# Reading a minibinder interface, mutation by mutation

The target was a bacterial helix-turn-helix transcriptional regulator.

Target sequence: MKKKDIHITPDTYDPAVCPVARTLGIIGGKWKPLILYLVSEGVNRFGKLSACLPGISKHMLTRQLRELEEDGILIRAVYPEVPPRVEYALTEKGRSLSAVTMAIMKWGQENL

Starting binder: MEELYELVRNSEGEDRILAAGFLYSSASENVEQALRRSGGDRQSPAYRRARRNLAEAYRFTKRALQ

Here is the predicted structure of the unmutated complex.
């Protein structure tokens, strides 16, 4: 990270404006990084996501996906079949997180 | 699965449509998992049960969304 991109100011550590805190507010937690990884690998339907995330409740998965959509990280496609087909994809903003999630994964592989 | 059946029952409008999609998606995945775990045996009891559950989810979804 370039030195001039980080300045120690009174608002650097304020969660409302700190870029680290804001980013973790979007992708933090137990489930959201895992969901993003799975969607990036083509796992894009609720049933398969649920099966790949043992321990998540269906209610929790529903909430996590909604929050990622609201934050502009995922886009939901609803096809008007009966029953409806619902698929998720990363937005451009979501795809831009790939380097971040990969760095987190690499650190975890090397240190945990 | 019963969590998703309740979600459909307790939702309205677009939320019900999404919940129905989630229910069917989950039932479909259960069929795929049962087939995979049986080594492709479409006669296995687990696969046949998953197929019946999928048919039930389909019928429930049709009723819930009419």
């Amino acid at each position: 990270m370039k030195k001039k991109d980080i300045h120690i100011t009174p608002d650097t550590y304020d969660p409302a404006v700190c870029p680290v805190a804001r980013t973790l507010g979007i992708i933090g937690g137990k489930w959201k990084p895992l969901i993003l990884y799975l969607v990036s690998e083509g796992v894009n339907r609720f049933g398969k996501l649920s099966a790949c995330l043992p321990g998540i409740s269906k209610h929790m998965l529903t909430r996590q996906l909604r929050e990622l959509e609201e934050d502009g990280i995922l886009i939901r496609a609803v096809y008007p079949e009966v029953p409806p087909r619902v698929e998720y994809a990363l937005t451009e903003k979501g795809r831009s997180l790939s380097a971040v999630t990969m760095a987190i994964m690499k650190w975890g592989q090397e240190n945990l | 699965m019963e969590e998703l059946y309740e979600l459909v029952r307790n939702s309205e409008g677009e939320d019900r449509i999404l919940a129905a999609g989630f229910l069917y998606s989950s039932a479909s995945e259960n069929v795929e998992q049962a087939l995979r775990r049986s080594g492709g045996d479409r006669q296995s009891p687990a696969y046949r049960r998953a197929r019946r559950n999928l048919a039930e989810a389909y019928r429930f979804t049709k009723r819930a969304l009419q």

All structures and effects on binding described here were computed, not measured.

## Round 1

The first entry was p.Phe22Gln with p.Gln33Ala; relative to the starting design, the first incumbent, predicted binding deteriorated. Phe22, on binder helix 2, had rested against target Phe46, Thr62, Val86 and Tyr88. Glutamine hydrogen-bonded to Thr62 but lost Val86 and Tyr88, suggesting that this largely nonpolar patch suited a ring better. Binder position 33 also gave up a marginal contact with target Ala51.

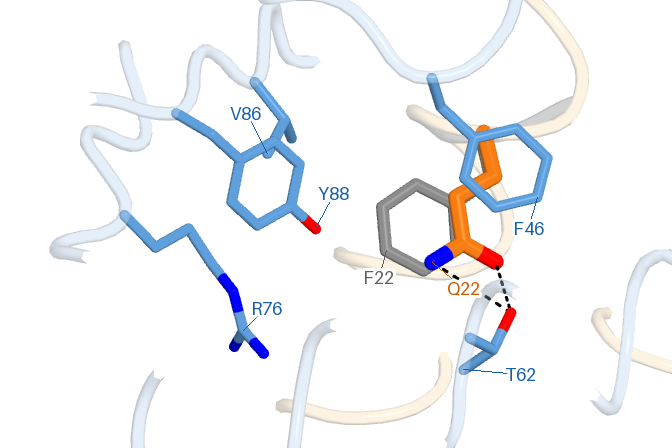
Close-up of p.Phe22Gln with target Phe46, Thr62, Val86 and Tyr88, showing the old side chain in gray, the new one in orange and target residues in blue. Here and below, any dashes link polar atoms that lie close in one sampled model; the text goes by what most predictions agree on, which may be fewer bonds.

## Round 2

Modelling placed p.Phe22Lys with p.Tyr58Glu far below the incumbent. No reliable bound arrangement emerged. The binder had lost both the ring beside target Phe46 and the helix 3 ring against target Pro83. Charged groups are costly to shield from water, so either replacement could have been responsible.

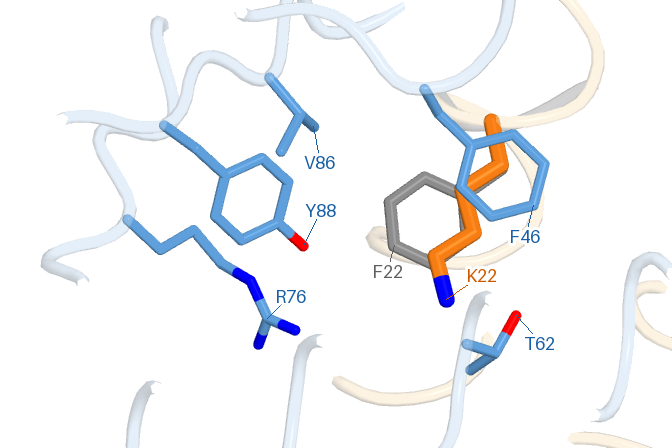
The p.Phe22Lys mutation, laid onto the earlier pose, with target Phe46, Thr62, Val86 and Tyr88.

## Round 3

Next came p.Leu4Ile with p.Ala20Met, and predicted affinity was lowered. On binder helix 1, Leu4 had touched target Phe46 and Lys58, whereas isoleucine, which branches nearer the backbone, kept only Lys58. Binder Met20 made firmer contact with target Pro84 than alanine had, and binder Leu65 reached target Val82. Losing Phe46 may have outweighed these gains.

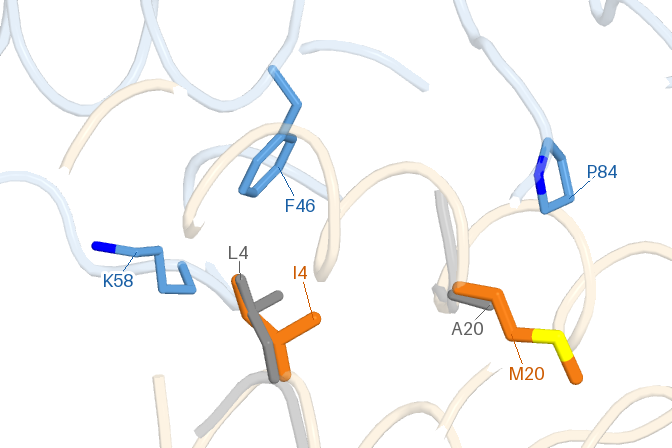
The p.Leu4Ile and p.Ala20Met mutations with target Phe46, Lys58 and Pro84.

## Round 4

For p.Glu29Asn with p.Thr61Leu, predicted binding deteriorated sharply, and the binder could not be placed with confidence. Its Glu29, on helix 2, had lain against target Gly47, Lys48 and Ala51, and its Thr61, on helix 3, against Pro83. Asparagine removed length and negative charge near a target lysine, while leucine added bulk. Their effects could not be separated.

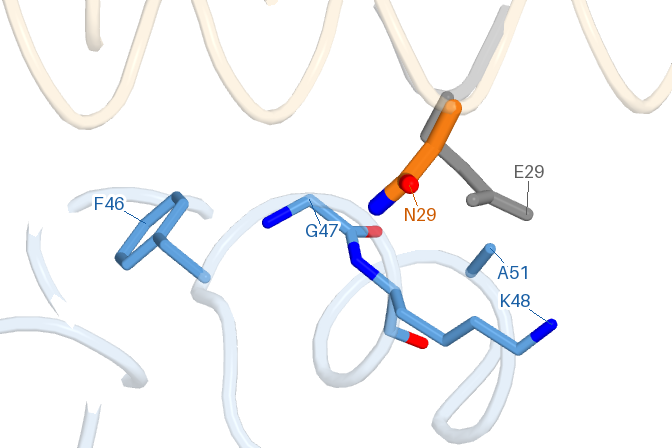
The p.Glu29Asn mutation, laid onto the earlier pose, with target Gly47, Lys48 and Ala51.

## Round 5

The calculation put p.Tyr58Gln far below the incumbent. Binder Tyr58 had packed against Pro83 in a target loop, which glutamine only grazed. Aromatic faces stack well on proline rings, and this single mutation suggested that such packing mattered greatly here.

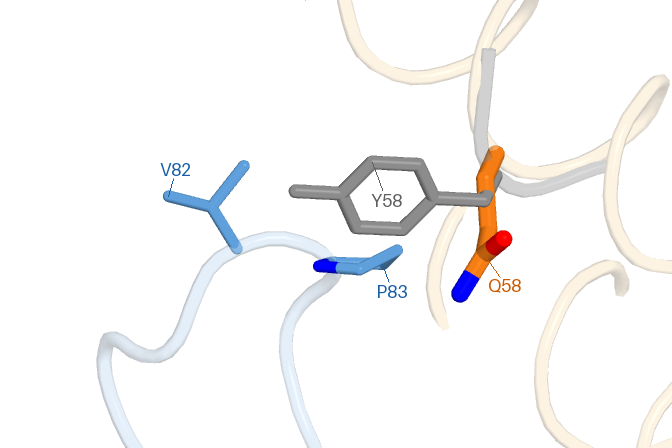
The p.Tyr58Gln mutation with target Val82 and Pro83.

## Round 6

With p.Leu7Phe and p.Glu32Lys, expected affinity was greatly lowered, and the modelled pose became uncertain. Binder Leu7, on helix 1, had only brushed target Thr62, and binder Glu32 had no lasting partner, so the old contacts did not explain the result. A rigid ring may have crowded the interface, or the charge reversal may have been unfavorable near the target's basic residues.

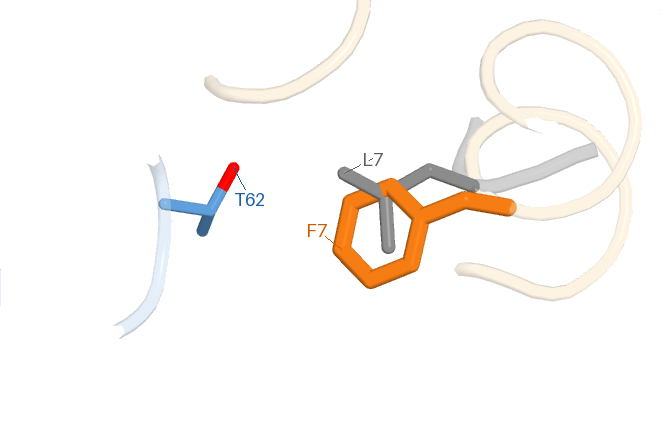
The p.Leu7Phe mutation, laid onto the earlier pose, with target Thr62.

## Round 7

The next entry was p.Glu29Ser with p.Tyr58Arg; predicted binding deteriorated severely, leaving no dependable pose. Serine shortened and neutralized the side chain beside target Lys48, while arginine replaced the ring on target Pro83. Removing that ring had been costly in round 5, so this round could not establish how much binder Glu29 mattered.

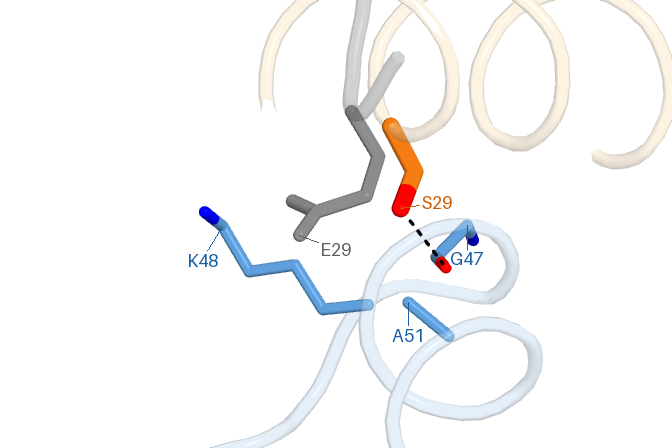
The p.Glu29Ser mutation with target Gly47, Lys48 and Ala51.

## Round 8

Modelling placed p.Ser26Asp above the incumbent. Ser26, on binder helix 2, had made only glancing contact with target Phe46, Gly47 and Lys58. Aspartate formed a salt bridge with Lys58, so pairing opposite charges was the likely source of the gain. The mutation was carried forward in a new incumbent.

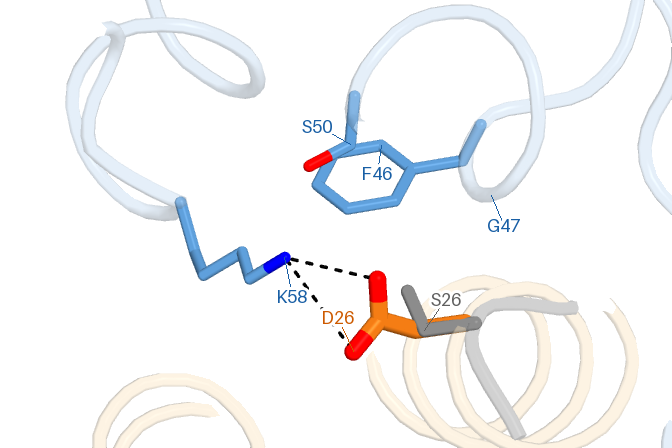
The p.Ser26Asp mutation with target Phe46, Gly47, Ser50 and Lys58.

## Round 9

Next came p.Glu3Asp with p.Glu29Arg, and predicted affinity fell steeply. No trustworthy complex was obtained. Glu3, on binder helix 1, had hydrogen-bonded to the backbone of target Lys58 and His59, and aspartate offered less reach. Arginine meanwhile put a positive charge where binder Glu29 had adjoined target Lys48, a possible source of repulsion.

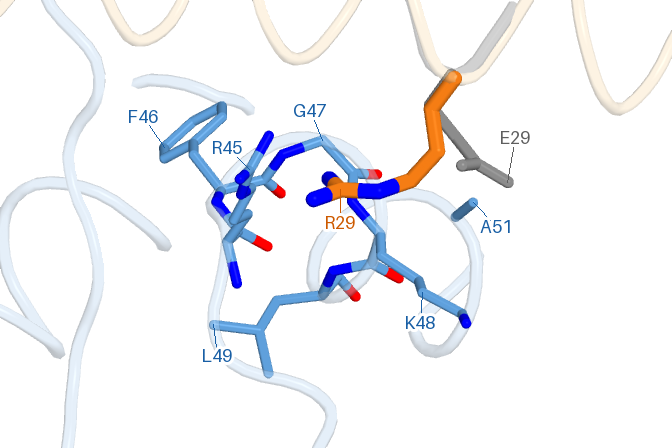
The p.Glu29Arg mutation, laid onto the earlier pose, with target Arg45, Gly47, Lys48 and Ala51.

## Round 10

For p.Glu3Asp with p.Phe22Trp, predicted binding remained about the same. Binder Asp3 held no steady target contact. Binder Trp22 kept target Phe46 and Thr62, exchanged Val86 for Arg66 and hydrogen-bonded to Tyr88. Binder Ser25 and Asp26 also gained contacts with Phe46. Gains and losses may have cancelled, and the tolerance of Asp3 cast suspicion on Arg29 in round 9. The incumbent stayed.

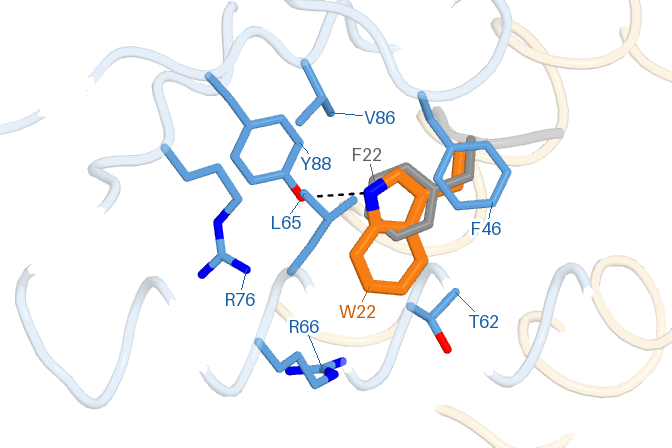
The p.Phe22Trp mutation with target Phe46, Thr62, Arg66, Val86 and Tyr88.

## Round 11

The calculation put p.Ala19Tyr with p.Phe22Tyr above the incumbent. On binder helix 2, Ala19 had lacked a steady partner, whereas Tyr19 reached target Thr62 and hydrogen-bonded to Arg66. Binder Tyr22 lost target Val86 but retained the other packing and added a hydrogen bond to Tyr88. Binder Asp15 also gained a salt bridge with Arg66. Rings bearing hydroxyls seemed to suit this mixed surface, though neither mutation could be credited alone. Both were kept.

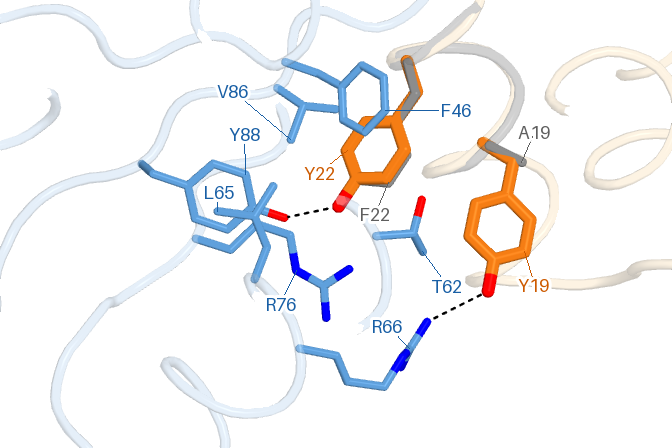
The p.Phe22Tyr and p.Ala19Tyr mutations with target Phe46, Thr62, Arg66, Val86 and Tyr88.

## Round 12

With p.Glu29Arg alone, expected affinity was greatly lowered. Arginine still lay against target Gly47, Lys48 and Ala51, but the salt bridge that glutamate made with Lys48 in this incumbent was gone. Binder Glu3 also lost its hydrogen bond to the backbone of target His59. Since position 29 kept its packing partners, charge was the more likely explanation.

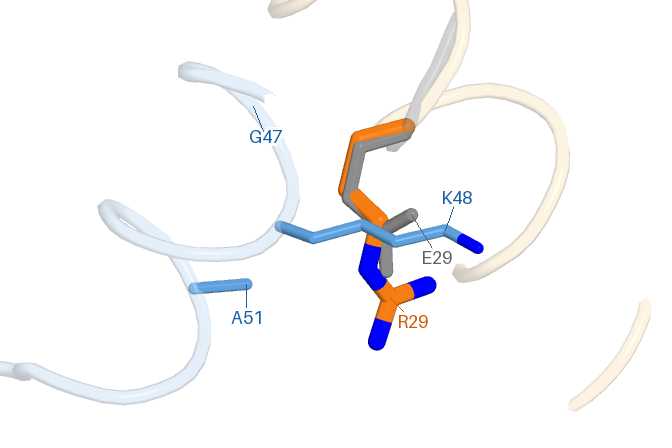
The p.Glu29Arg mutation with target Gly47, Lys48 and Ala51.

## Round 13

The next entry was p.Leu7Met with p.Thr61Ile; predicted binding improved. Binder Leu7 had been packing against target His59, and methionine extended this to Lys58 and Thr62. Its flexible chain may have fitted where the phenylalanine of round 6 could not. Binder Ile61 preserved the contact with target Pro83 using a less polar side chain, and binder Ala20 settled against Pro84. Both mutations entered the incumbent, their separate contributions unknown.

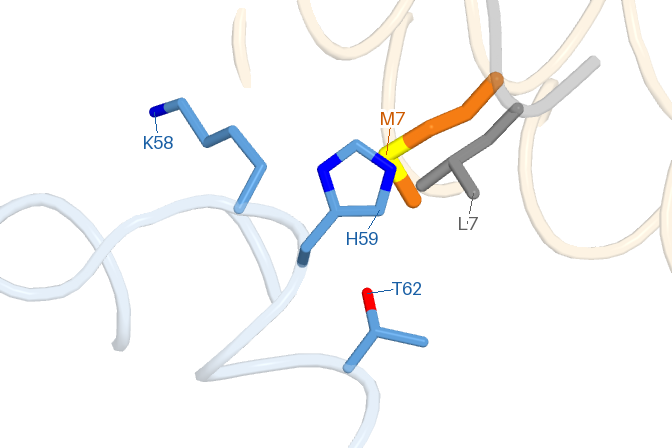
The p.Leu7Met mutation with target Lys58, His59 and Thr62.

## Round 14

Modelling placed p.Asp15Trp with p.Glu29Leu far below the incumbent. On binder helix 2, Trp15 touched target Arg66 but could not replace the salt bridge, and binder Tyr19 lost its hydrogen bond to that arginine. Binder Leu29 kept target Gly47 and Lys48 but lost Ala51. Removing two acids beside basic target residues probably hurt, in unknown proportions.

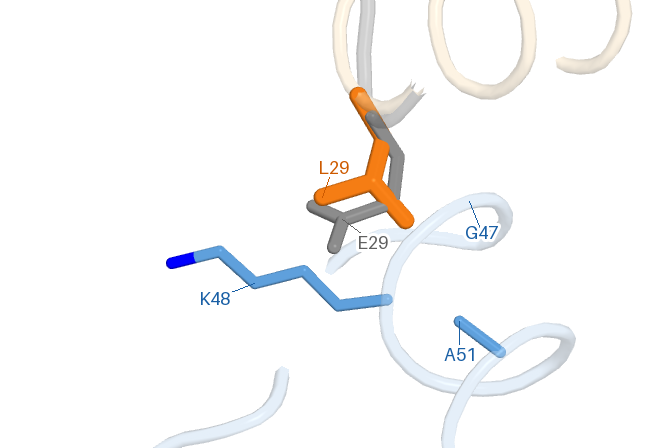
The p.Glu29Leu mutation with target Gly47, Lys48 and Ala51.

## Round 15

Next came p.Tyr24Trp, and predicted affinity was neither appreciably raised nor lowered. Both rings, at this position on binder helix 2, rested against target Pro83. Tryptophan found no additional partner, suggesting that tyrosine already supplied enough surface. Tyr24 was retained.

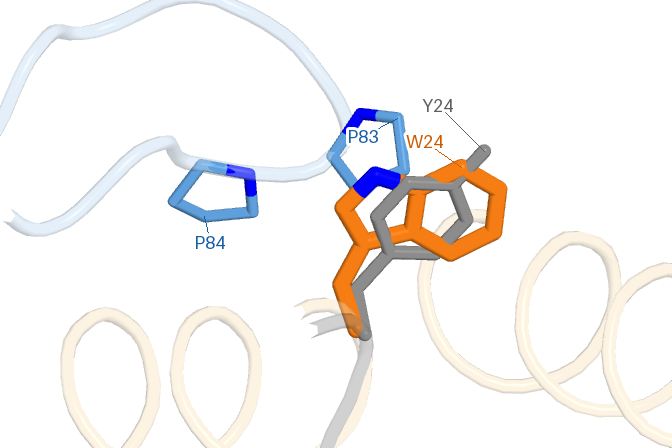
The p.Tyr24Trp mutation with target Pro83 and Pro84.

## Round 16

For p.Asp15Glu with p.Asp26Ala, predicted binding was essentially unchanged. Binder Glu15 only skimmed target Arg66, and binder Ala26 only skimmed Gly47, so the salt bridges to Arg66 and Lys58 both disappeared. The contacts did not explain this tolerance, given round 8. Perhaps the mutations kept since then had made the Lys58 bridge less important. The incumbent stayed.

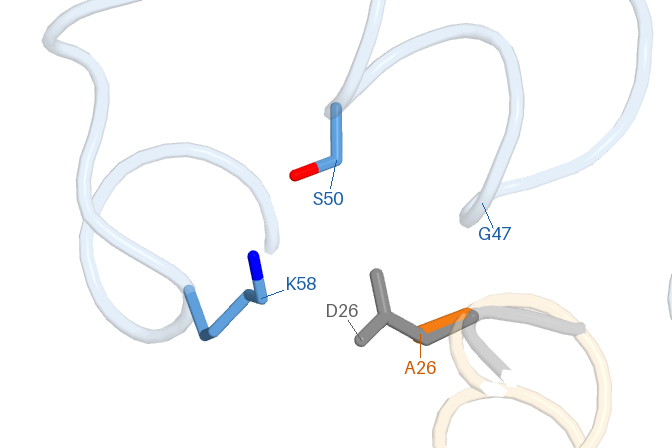
The p.Asp26Ala mutation with target Gly47, Ser50 and Lys58.

## Round 17

The calculation put p.Tyr22Glu with p.Ser25Asp below the incumbent. Binder Glu22 hydrogen-bonded to target Thr62 and Tyr88 but packed only against Phe46. Binder Asp25 kept serine's hydrogen bond to the backbone of target Gly47, added one to that of Phe46 and formed a salt bridge with Arg45. Binder Glu3 lost a hydrogen bond to target His59. As in round 1, new polar contacts apparently failed to repay the loss of the ring, although Asp25 was never tested alone.

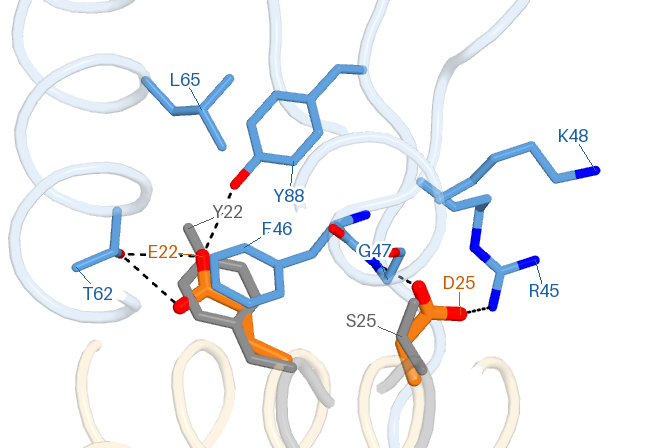
The p.Tyr22Glu and p.Ser25Asp mutations with target Arg45, Phe46, Gly47, Thr62 and Tyr88.

## Round 18

With p.Leu65Ile, expected affinity was neither raised nor lowered to any clear degree. At this position on binder helix 3, both isomers lay against target Pro84, suggesting that the contact was insensitive to branching. Leucine was retained.

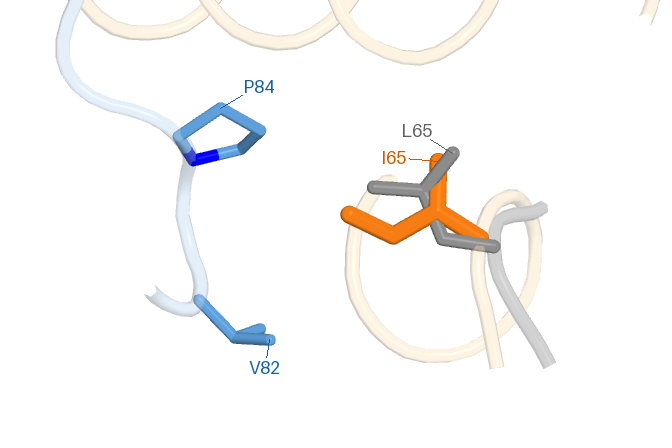
The p.Leu65Ile mutation with target Val82 and Pro84.

## What the target wanted from a binder

The best design was the incumbent from round 13, carrying p.Leu7Met, p.Ala19Tyr, p.Phe22Tyr, p.Ser26Asp and p.Thr61Ile. It was predicted to bind far better than the starting design, with a confidently modelled interface.

Final binder: MEELYEMVRNSEGEDRILYAGYLYSDASENVEQALRRSGGDRQSPAYRRARRNLAEAYRFIKRALQ

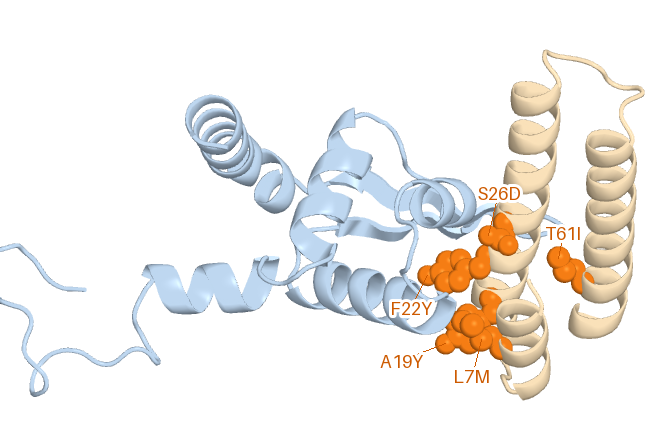
The whole final complex, with the target in pale blue, the binder in pale orange and side chains that differ from the start as orange spheres.

The predictions favored an aromatic residue at binder position 22, against target Phe46, Thr62 and Tyr88. Tyrosine did best, in combination with a second tyrosine at binder position 19 that reached target Arg66. They also favored covering the target's Pro83 and Pro84, above all with binder Tyr58, supported by a ring at position 24 and aliphatic side chains at 61 and 65. On binder helix 1, the preferred designs had Leu4 against target Phe46 and flexible Met7 along Lys58, His59 and Thr62.

Acidic side chains suited the target's basic residues. Binder Glu29, beside target Lys48, appeared the most important, since every variant replacing it fared far worse. The salt bridges from binder Asp26 to target Lys58 and from binder Asp15 to target Arg66 seemed more dispensable in the final design.

The predictions argued against neutralizing or reversing the charge at binder position 29, and against trading the rings at 22 and 58 for nonaromatic polar or charged side chains, even where that added hydrogen bonds.